# Minibinder substitutions against a Micromonospora ABC transporter

The target was an ABC transporter sequence from Micromonospora, possibly a single domain of the full protein. The binding site combined a largely nonpolar patch of strands and loops with a polar pocket at the start of a helix, and a proline- and alanine-rich C-terminal tail lay nearby.

Target sequence: MKIVEASGLGLRTRRGWVYRDVDLTAEAGALHAVTGPPGSGRSSLLLTLAGRFPHTDGELRRRGSAALGQVAGVHEPDPTLTVAEHIQERLLLLGPVPRRRRQLVPVAAVRARRAYRRDAFAAALASTGCADIPLDPDRYGRDLTPVERQALGLVLAGLSAPNLIVADDVDAGSDAPERAQIWAVLARLAEQGYAVIASARSVEPGVDAVVHRIGDPAPPAHAELTPPARAELAPPAAASAPVVPQAVARDAADAVPACEDAPSAAQEHSTEVNR

Starting minibinder, 94 residues: MSKFQRRLLKVAEKLKELAKKNKLTKGEREYAESLISDIESGKLTRKSFFEYAAEMTMAYEKEKDKGNKVIMQLFMLLLLLYEIFADDKAEEAQ

Computed backbone of the complex, before any changes:
Amino acid sequence: MKIVEASGLGLRTRRGWVYRDVDLTAEAGALHAVTGPPGSGRSSLLLTLAGRFPHTDGELRRRGSAALGQVAGVHEPDPTLTVAEHIQERLLLLGPVPRRRRQLVPVAAVRARRAYRRDAFAAALASTGCADIPLDPDRYGRDLTPVERQALGLVLAGLSAPNLIVADDVDAGSDAPERAQIWAVLARLAEQGYAVIASARSVEPGVDAVVHRIGDPAPPAHAELTPPARAELAPPAAASAPVVPQAVARDAADAVPACEDAPSAAQEHSTEVNR
Amino acid sequence: MSKFQRRLLKVAEKLKELAKKNKLTKGEREYAESLISDIESGKLTRKSFFEYAAEMTMAYEKEKDKGNKVIMQLFMLLLLLYEIFADDKAEEAQ
Repeated sequence: MKIVEASGLGLRTRRGWVYRDVDLTAEAGALHAVTGPPGSGRSSLLLTLAGRFPHTDGELRRRGSAALGQVAGVHEPDPTLTVAEHIQERLLLLGPVPRRRRQLVPVAAVRARRAYRRDAFAAALASTGCADIPLDPDRYGRDLTPVERQALGLVLAGLSAPNLIVADDVDAGSDAPERAQIWAVLARLAEQGYAVIASARSVEPGVDAVVHRIGDPAPPAHAELTPPARAELAPPAAASAPVVPQAVARDAADAVPACEDAPSAAQEHSTEVNR
Repeated sequence: MSKFQRRLLKVAEKLKELAKKNKLTKGEREYAESLISDIESGKLTRKSFFEYAAEMTMAYEKEKDKGNKVIMQLFMLLLLLYEIFADDKAEEAQ
């Protein structure tokens, strides 16, 4: 099943292209990698493919929901929450959490919630295949290594049972063994039926991924930002494609940088995933 | 005042807070001030927003590996604006 179909996809500015001429078809059960040098538009392309950012050129179609893993500045672990607290928070936002009604006295209710959280944490790790990257449920987001941040992002993304998971810069700050671990996790997610699109500078040898090399880096923005010229703020009808997000923009509208991807499939995920 | 304009004004306030808390380069300051002005005057359109987003996207791709927190925060605010415009378009279609 094709989850994402992009043809001739591009994002053009007055100063040049962020990315251009991207052809990509991501199927359920497949791992795709977007590679290129720094400044080549990898992160922006992933956000576009996930419905979180516009494009100016080409065609883009998406089926179902998308979830983000870690994206620098956009979707990162909260430094003040533990790993377990991240998972608990995401589960609460995704929908009603079953409670043990028969244990409603204050102490019993606290114990029941703690047991639920521990069970949910274990199930989340098992369902994403992140058991090979040990995540200490009591560690704070500020203390996680780069590979642990990626793993937590993938666990959180998987909780909503999306059709598409995107993971940005998966090789950043990691050594070769750590990169191999994260690519193995991404491959296992794909084997579970997700469409998975990851960005990296390069793909590790032996990874079974469809590689999409995006071209030379766009010319760097000047050292300074420039606002649009005011005379151009109300231009004639020669304007580029509209800003309208592709297709089902509701998931994009819920993608405030703290990202709350809450498709209804999360309930199906909790019954189907190794619980 | 519309829900759309109220949401845009909240982003303008966040842009002002960003500018107060940080040392901005000349370009960052001009960018932020121009965007704030367009929001507050009601002149930010989908087209002009796109021009702001496109400029910031190029800056983000260049600066994210360097840990430039100002650029990363500006980019996040542009994603919030994108969401606001996307919601407004969906409501027009109803």

The starting binder met the site mainly through its third and fourth helices, while helix 2 and part of helix 3 lay against the target's tail. All structures and binding changes here were computed predictions, and none was measured in the lab. Each candidate was built from the running best and compared with it. The modelled pose moved at least somewhat each time, so the reasons offered are inferences.

## E51K+D87I

The first candidate reversed the charge of the binder's E51, which sat in helix 3 against target P228. It also put isoleucine in place of D87, a helix 4 residue with no stable contact. The predicted effect on binding to the target was unfavorable, and the starting design remained the running best.

K51 held no lasting contact, and I87 only grazed target V256. Lost packing may have mattered, as may the removal of negative charge near an arginine-rich site, but the two substitutions were not tested separately.

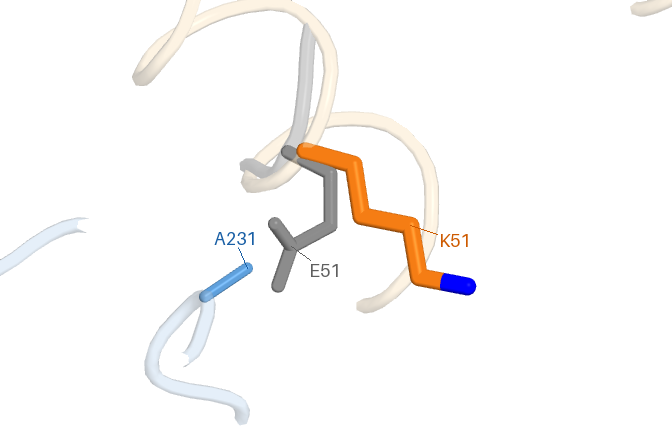
E51K is shown with target A231, with the old side chain in gray, the new one in orange and the target in blue. Throughout, dashed lines are the polar contacts of just the one model drawn; the discussion ignores those that don't recur across predictions.

## R46Y

The binder's R46, early in helix 3, had no consistent partner on the target. Following R46Y, the complex showed improved predicted binding, and this candidate became the running best.

Y46 just brushed target P54. An aromatic ring may suit the edge of that nonpolar patch better than a positive charge does, although so light a contact hardly explains the gain.

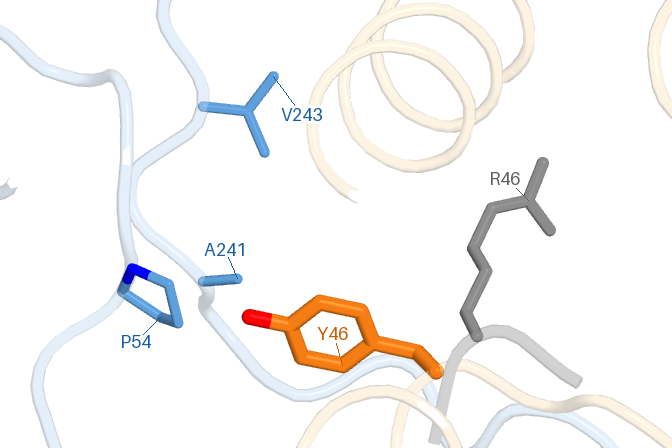
R46Y is shown with target P54, A241 and V243.

## F50V+A86M

In binder helix 3, F50 rested on target L11, P54 and T56, whereas A86 in helix 4 made no regular contact. When F50V+A86M was introduced into the running best, modelled binding improved. Both substitutions were carried forward alongside R46Y.

V50 kept only the contact with P54, and M86 did not engage the target. Further along helix 3, however, the binder's A53 now met target P54, T57 met L11, and M58 met G16. Trimming the bulky ring plausibly let the helix settle closer, though neither substitution was made alone to confirm this.

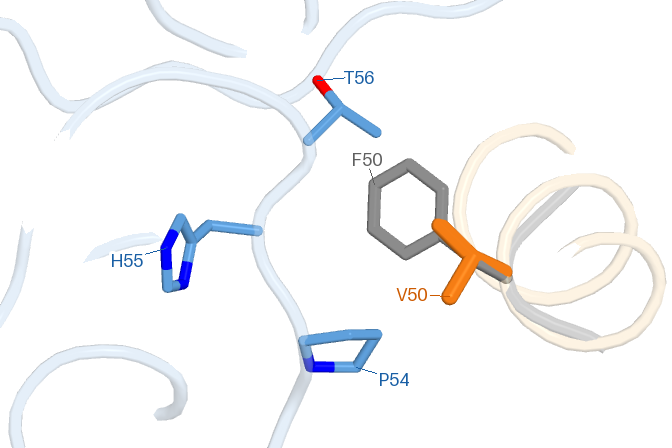
F50V is shown with target P54, H55 and T56.

## A90E

The binder's A90 lay near the end of helix 4, without a steady contact. Carrying A90E, the binder was predicted to be no different from the running best, which was retained. The glutamate found no partner either, so its charge probably just faced solvent.

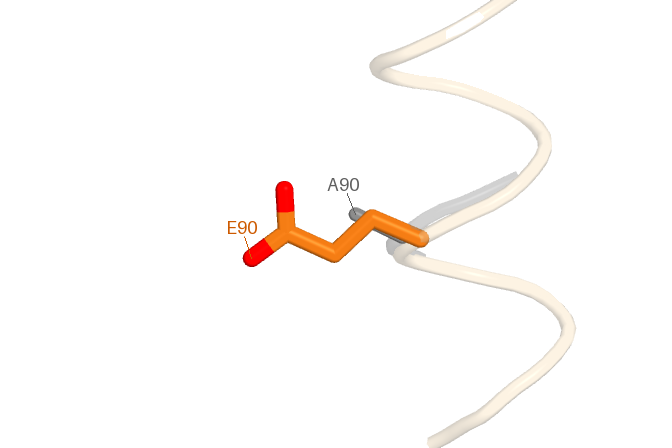
A90E is shown, with no target residue near enough to draw.

## A54R+K64R

Both positions belonged to binder helix 3. A54 lay against target L11 and T13, while K64 packed against and hydrogen-bonded to target S43 and formed a salt bridge with D169. Incorporating A54R+K64R was not expected to alter affinity, and the pair was set aside.

R54 hydrogen-bonded to the backbone of target R12 and leaned on T13 and T56, but it also came close to the positive charge of R12. R64 preserved the lysine's interactions and added a salt bridge to target D168. Meanwhile, binder A53 lost touch with target P54, and binder M58 with T13. Repulsion and lost packing may have offset the new polar bonds.

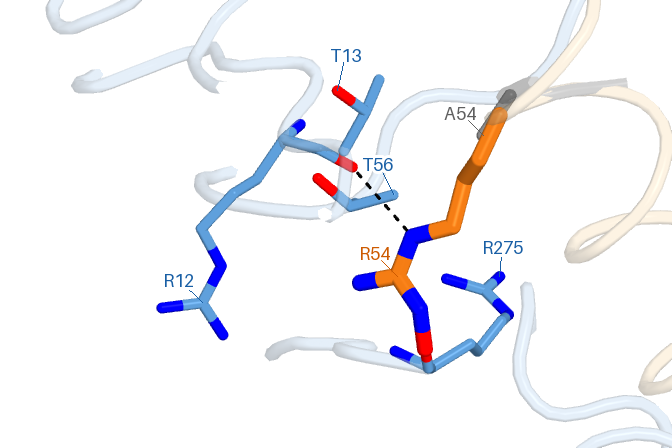
A54R is shown with target R12, T13, T56 and R275.

## A54Q

This candidate changed only the binder's A54, whose methyl group sat against target L11 and T13. A54Q had no predicted effect on binding to the target, so alanine stayed.

Q54 hydrogen-bonded to the backbone of target R12 and lay along R12, T13 and T56. As with arginine, the contact between binder A53 and target P54 disappeared. A longer, flexible side chain apparently fitted here, but it seemed only to trade one interaction for another, even without a charge conflict.

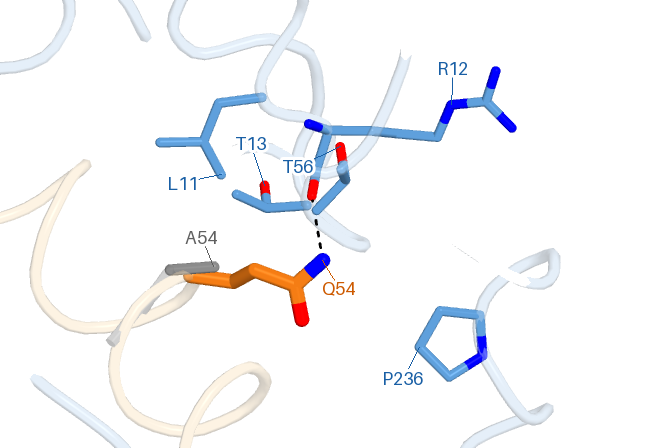
A54Q is shown with target L11, R12, T13 and T56.

## E55Q

In helix 3, the binder's E55 formed a salt bridge with target R15. Following E55Q, the complex showed unchanged computed binding, and the running best stood.

The neutral glutamine only skimmed target T13, R15 and P227. Elsewhere, binder K64 gained a salt bridge to target D168, and some helix 3 packing was lost. The bridge to R15 may have been worth little, as is common for ion pairs exposed to water, or the new bridge may have compensated.

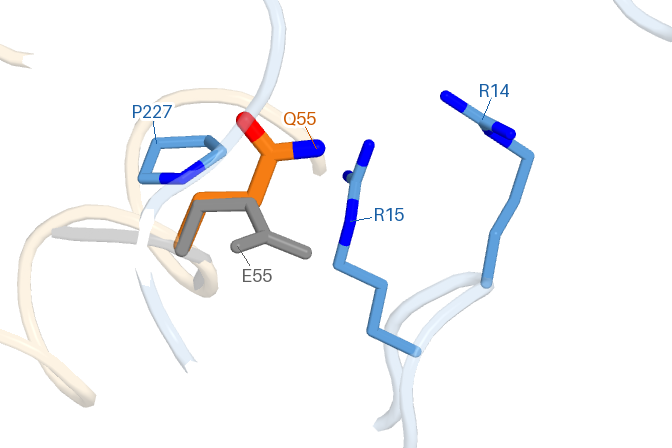
E55Q is shown with target R14, R15 and P227.

## I71V

The binder's I71, in helix 4, had no persistent contact with the target. When I71V was introduced, predicted binding was left essentially unchanged, and the substitution was not kept. V71 also stayed out of the interface, so shortening the side chain by one carbon probably removed nothing the target relied on.

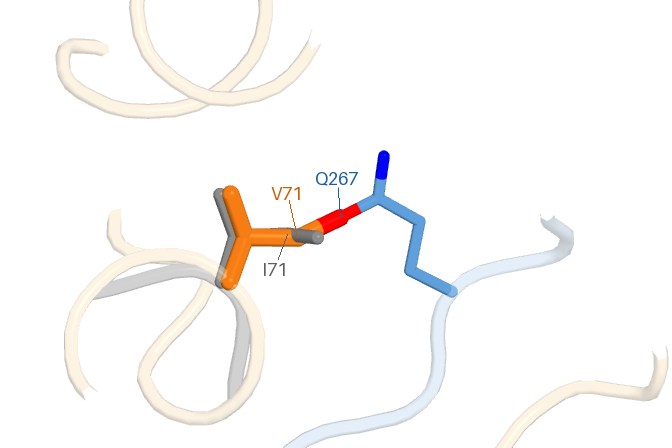
I71V is shown with target Q267.

## N68Q

N68 sat in the binder loop between helices 3 and 4 and did not reliably reach the target. Carrying N68Q, the binder was expected to bind about as well as the running best, which stayed in place. Q68 offered the same amide on a longer side chain and likewise found no stable partner.

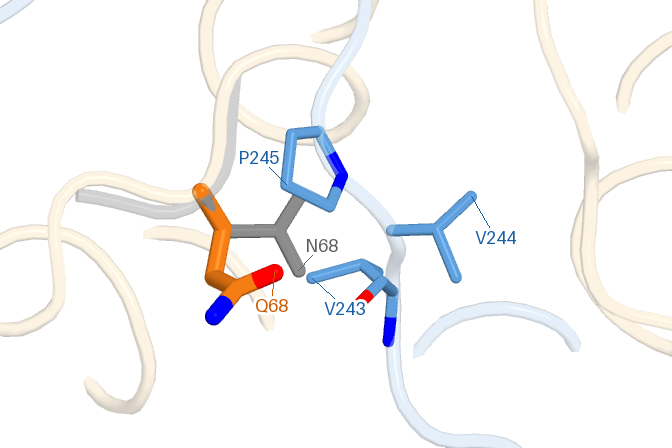
N68Q is shown with target V243, V244 and P245.

## T57A

The binder's T57, in the middle of helix 3, was surrounded by target L11, V18, S44 and F53. Incorporating T57A was predicted to boost affinity, and it joined R46Y+F50V+A86M in the running best.

A57 touched only V18 and F53, but new packing appeared between binder E55 and target T13, binder E61 and G39, and binder L79 and L47. Alanine favors helices more than threonine does, and it avoids burying a hydroxyl against a mostly nonpolar surface. Either property, or its smaller size, could have helped the binder seat itself.

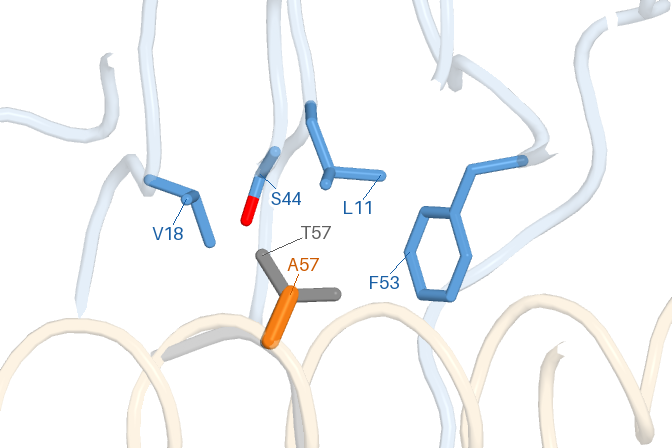
T57A is shown with target L11, V18, S44 and F53.

## M86E+A90E

Neither M86 nor A90, both late in binder helix 4, was in regular contact with the target. M86E+A90E had no computed effect on binding and was not carried forward.

Neither glutamate gained a partner, although other binder residues picked up contacts with L225 and R230 in the target's tail. Since methionine could be replaced without evident cost, F50V seemed the likelier source of the earlier F50V+A86M gain.

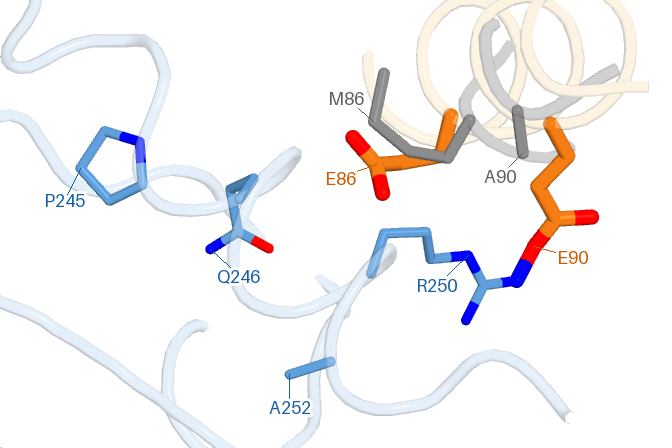
M86E+A90E is shown with target P245, Q246, R250 and A252.

## Y31R

The binder's Y31, in helix 2, had touched target L225 in the starting design but had no steady contact in the running best. Following Y31R, the complex showed unchanged predicted binding, so tyrosine was retained. R31 did not engage the target either, which suggested that this position contributed little.

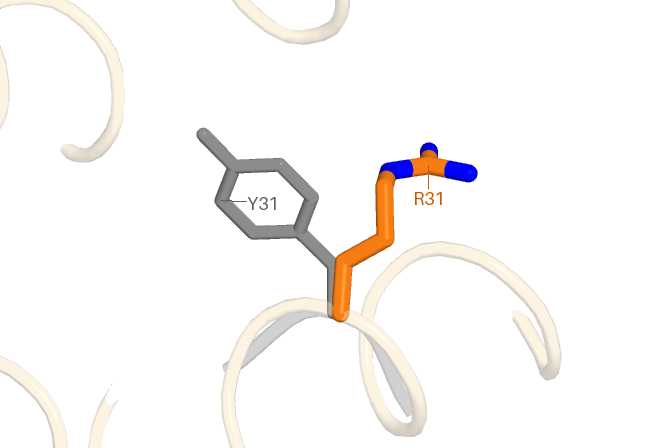
Y31R is shown, with no target residue within drawing range.

## E28D+Q94M

E28 in binder helix 2 and Q94 at the binder's C-terminus both lacked stable contacts. When E28D+Q94M was introduced into the running best, modelled binding stayed about the same, and the pair was dropped. Neither the shorter acid nor the nonpolar methionine settled on the target, consistent with both positions lying outside the interface.

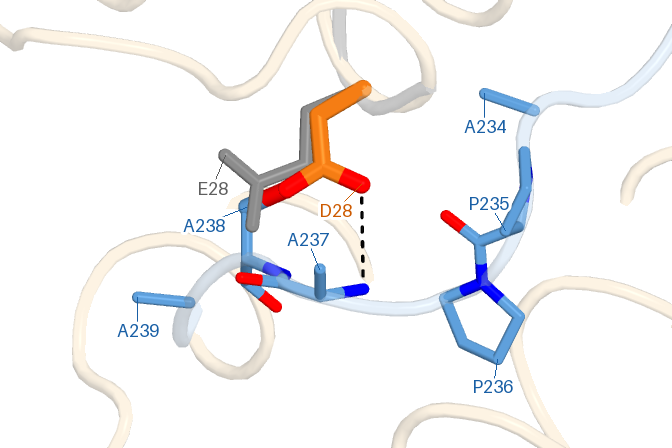
E28D is shown with the target stretch from A234 to A239.

## T25Y+F75V

The binder's T25 lay in a loop with no regular partner, while F75 in helix 4 packed against target L47, F53 and V74. Carrying T25Y+F75V, the binder was predicted to be about as strong as the running best, which was kept.

Y25 made no lasting contact, and V75 barely reached target V74. The contacts did not explain why losing the aromatic packing carried no evident cost. The binder also adopted a different pose, so the result was weak evidence that valine could replace phenylalanine in the original arrangement.

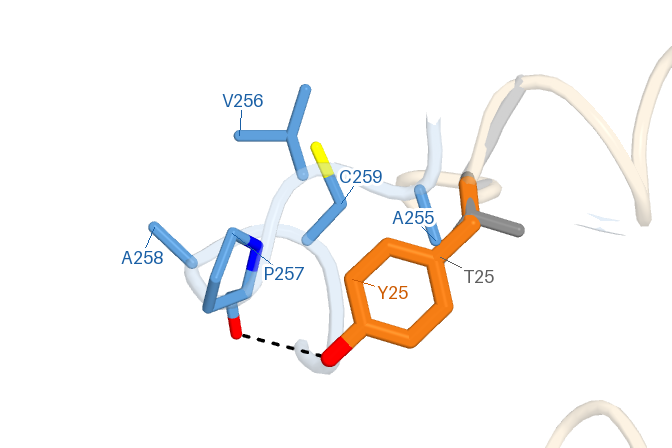
T25Y is shown with the target stretch from A255 to C259.

## Y82H

In helix 4, the binder's Y82 lay across target R52, F53 and P54. Incorporating Y82H was not predicted to alter affinity, and tyrosine stayed.

H82 covered the same residues and added a hydrogen bond to the backbone of R52. A flat ring against this loop was probably what mattered, and either side chain could supply one.

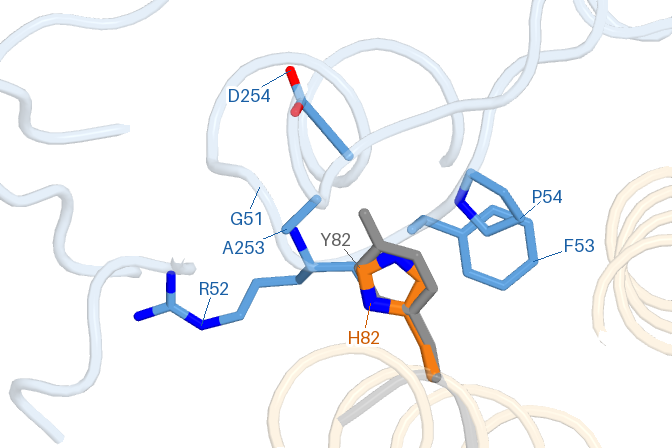
Y82H is shown with target G51, R52, F53 and P54.

## A54Y

This candidate placed tyrosine at the binder's A54, which still sat against target L11 and T13. The predicted effect of A54Y on binding was unfavorable, and the running best was unchanged.

Y54 packed against target L11, P54 and T56 and hydrogen-bonded to the backbone of H55. However, binder E55 lost its packing on target T13, and binder E61 lost G39, both contacts that had appeared with T57A. Whereas arginine and glutamine could bend to fit, the rigid ring may have pushed helix 3 out of position.

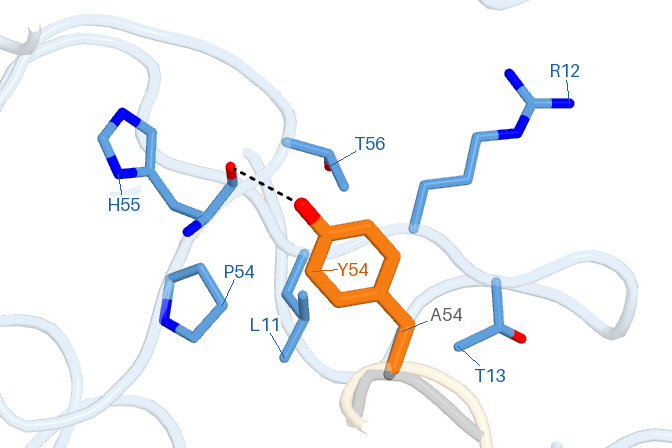
A54Y is shown with target L11, R12, T13, P54, H55 and T56.

## The resulting design

The best design overall carried R46Y+F50V+T57A+A86M. Its predicted binding was far better than that of the starting design, and its interface was modelled with confidence.

Final sequence: MSKFQRRLLKVAEKLKELAKKNKLTKGEREYAESLISDIESGKLTYKSFVEYAAEMAMAYEKEKDKGNKVIMQLFMLLLLLYEIFMDDKAEEAQ

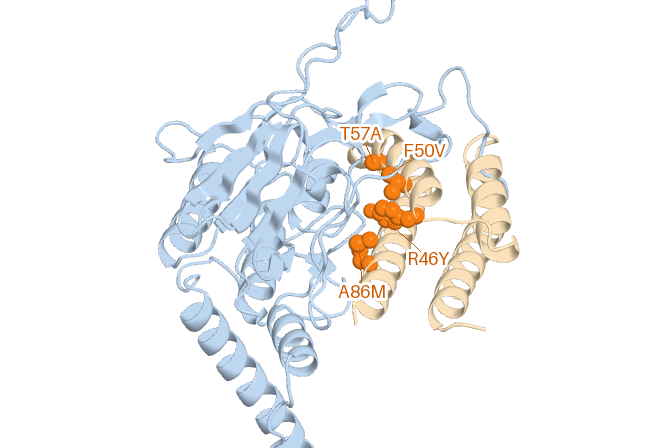
The whole final complex is shown with the target in pale blue, the binder in pale orange and the side chains of R46Y+F50V+T57A+A86M as orange spheres.

## What the predictions favored

The predictions favored a binder whose helix 3 presented small nonpolar side chains to target L11, T13, V18, F53 and P54. The binder's V50, A53, A54 and A57 formed that face, flanked by the larger F49 and M58. Alanine did better than threonine at position 57, and tyrosine did better than arginine at position 46 on the rim. Position 54 tolerated flexible polar residues without benefiting from them.

Helix 4 supplied larger hydrophobic groups. Binder M72, F75, M76 and L79 together covered target L47, F53 and the loop from A72 to V74, while either tyrosine or histidine at position 82 suited the loop from R52 to P54. At the polar end, binder E61 hydrogen-bonded to target S43 and S44, binder K64 paired with D168 and D169, and binder Y60 bonded to the backbone of A72. Y60, E61 and most of the helix 4 hydrophobic group were never varied, so their importance was inferred from contacts alone. The charge on binder E55 appeared dispensable.

The predictions disfavored tyrosine at binder position 54 and the combination E51K+D87I, and they offered no reward for the changes tried in helix 2 or the loops. Extra hydrogen bonds or salt bridges did not by themselves improve predicted binding. The better guide appeared to be whether a substitution let the rest of helix 3 pack closely against the target.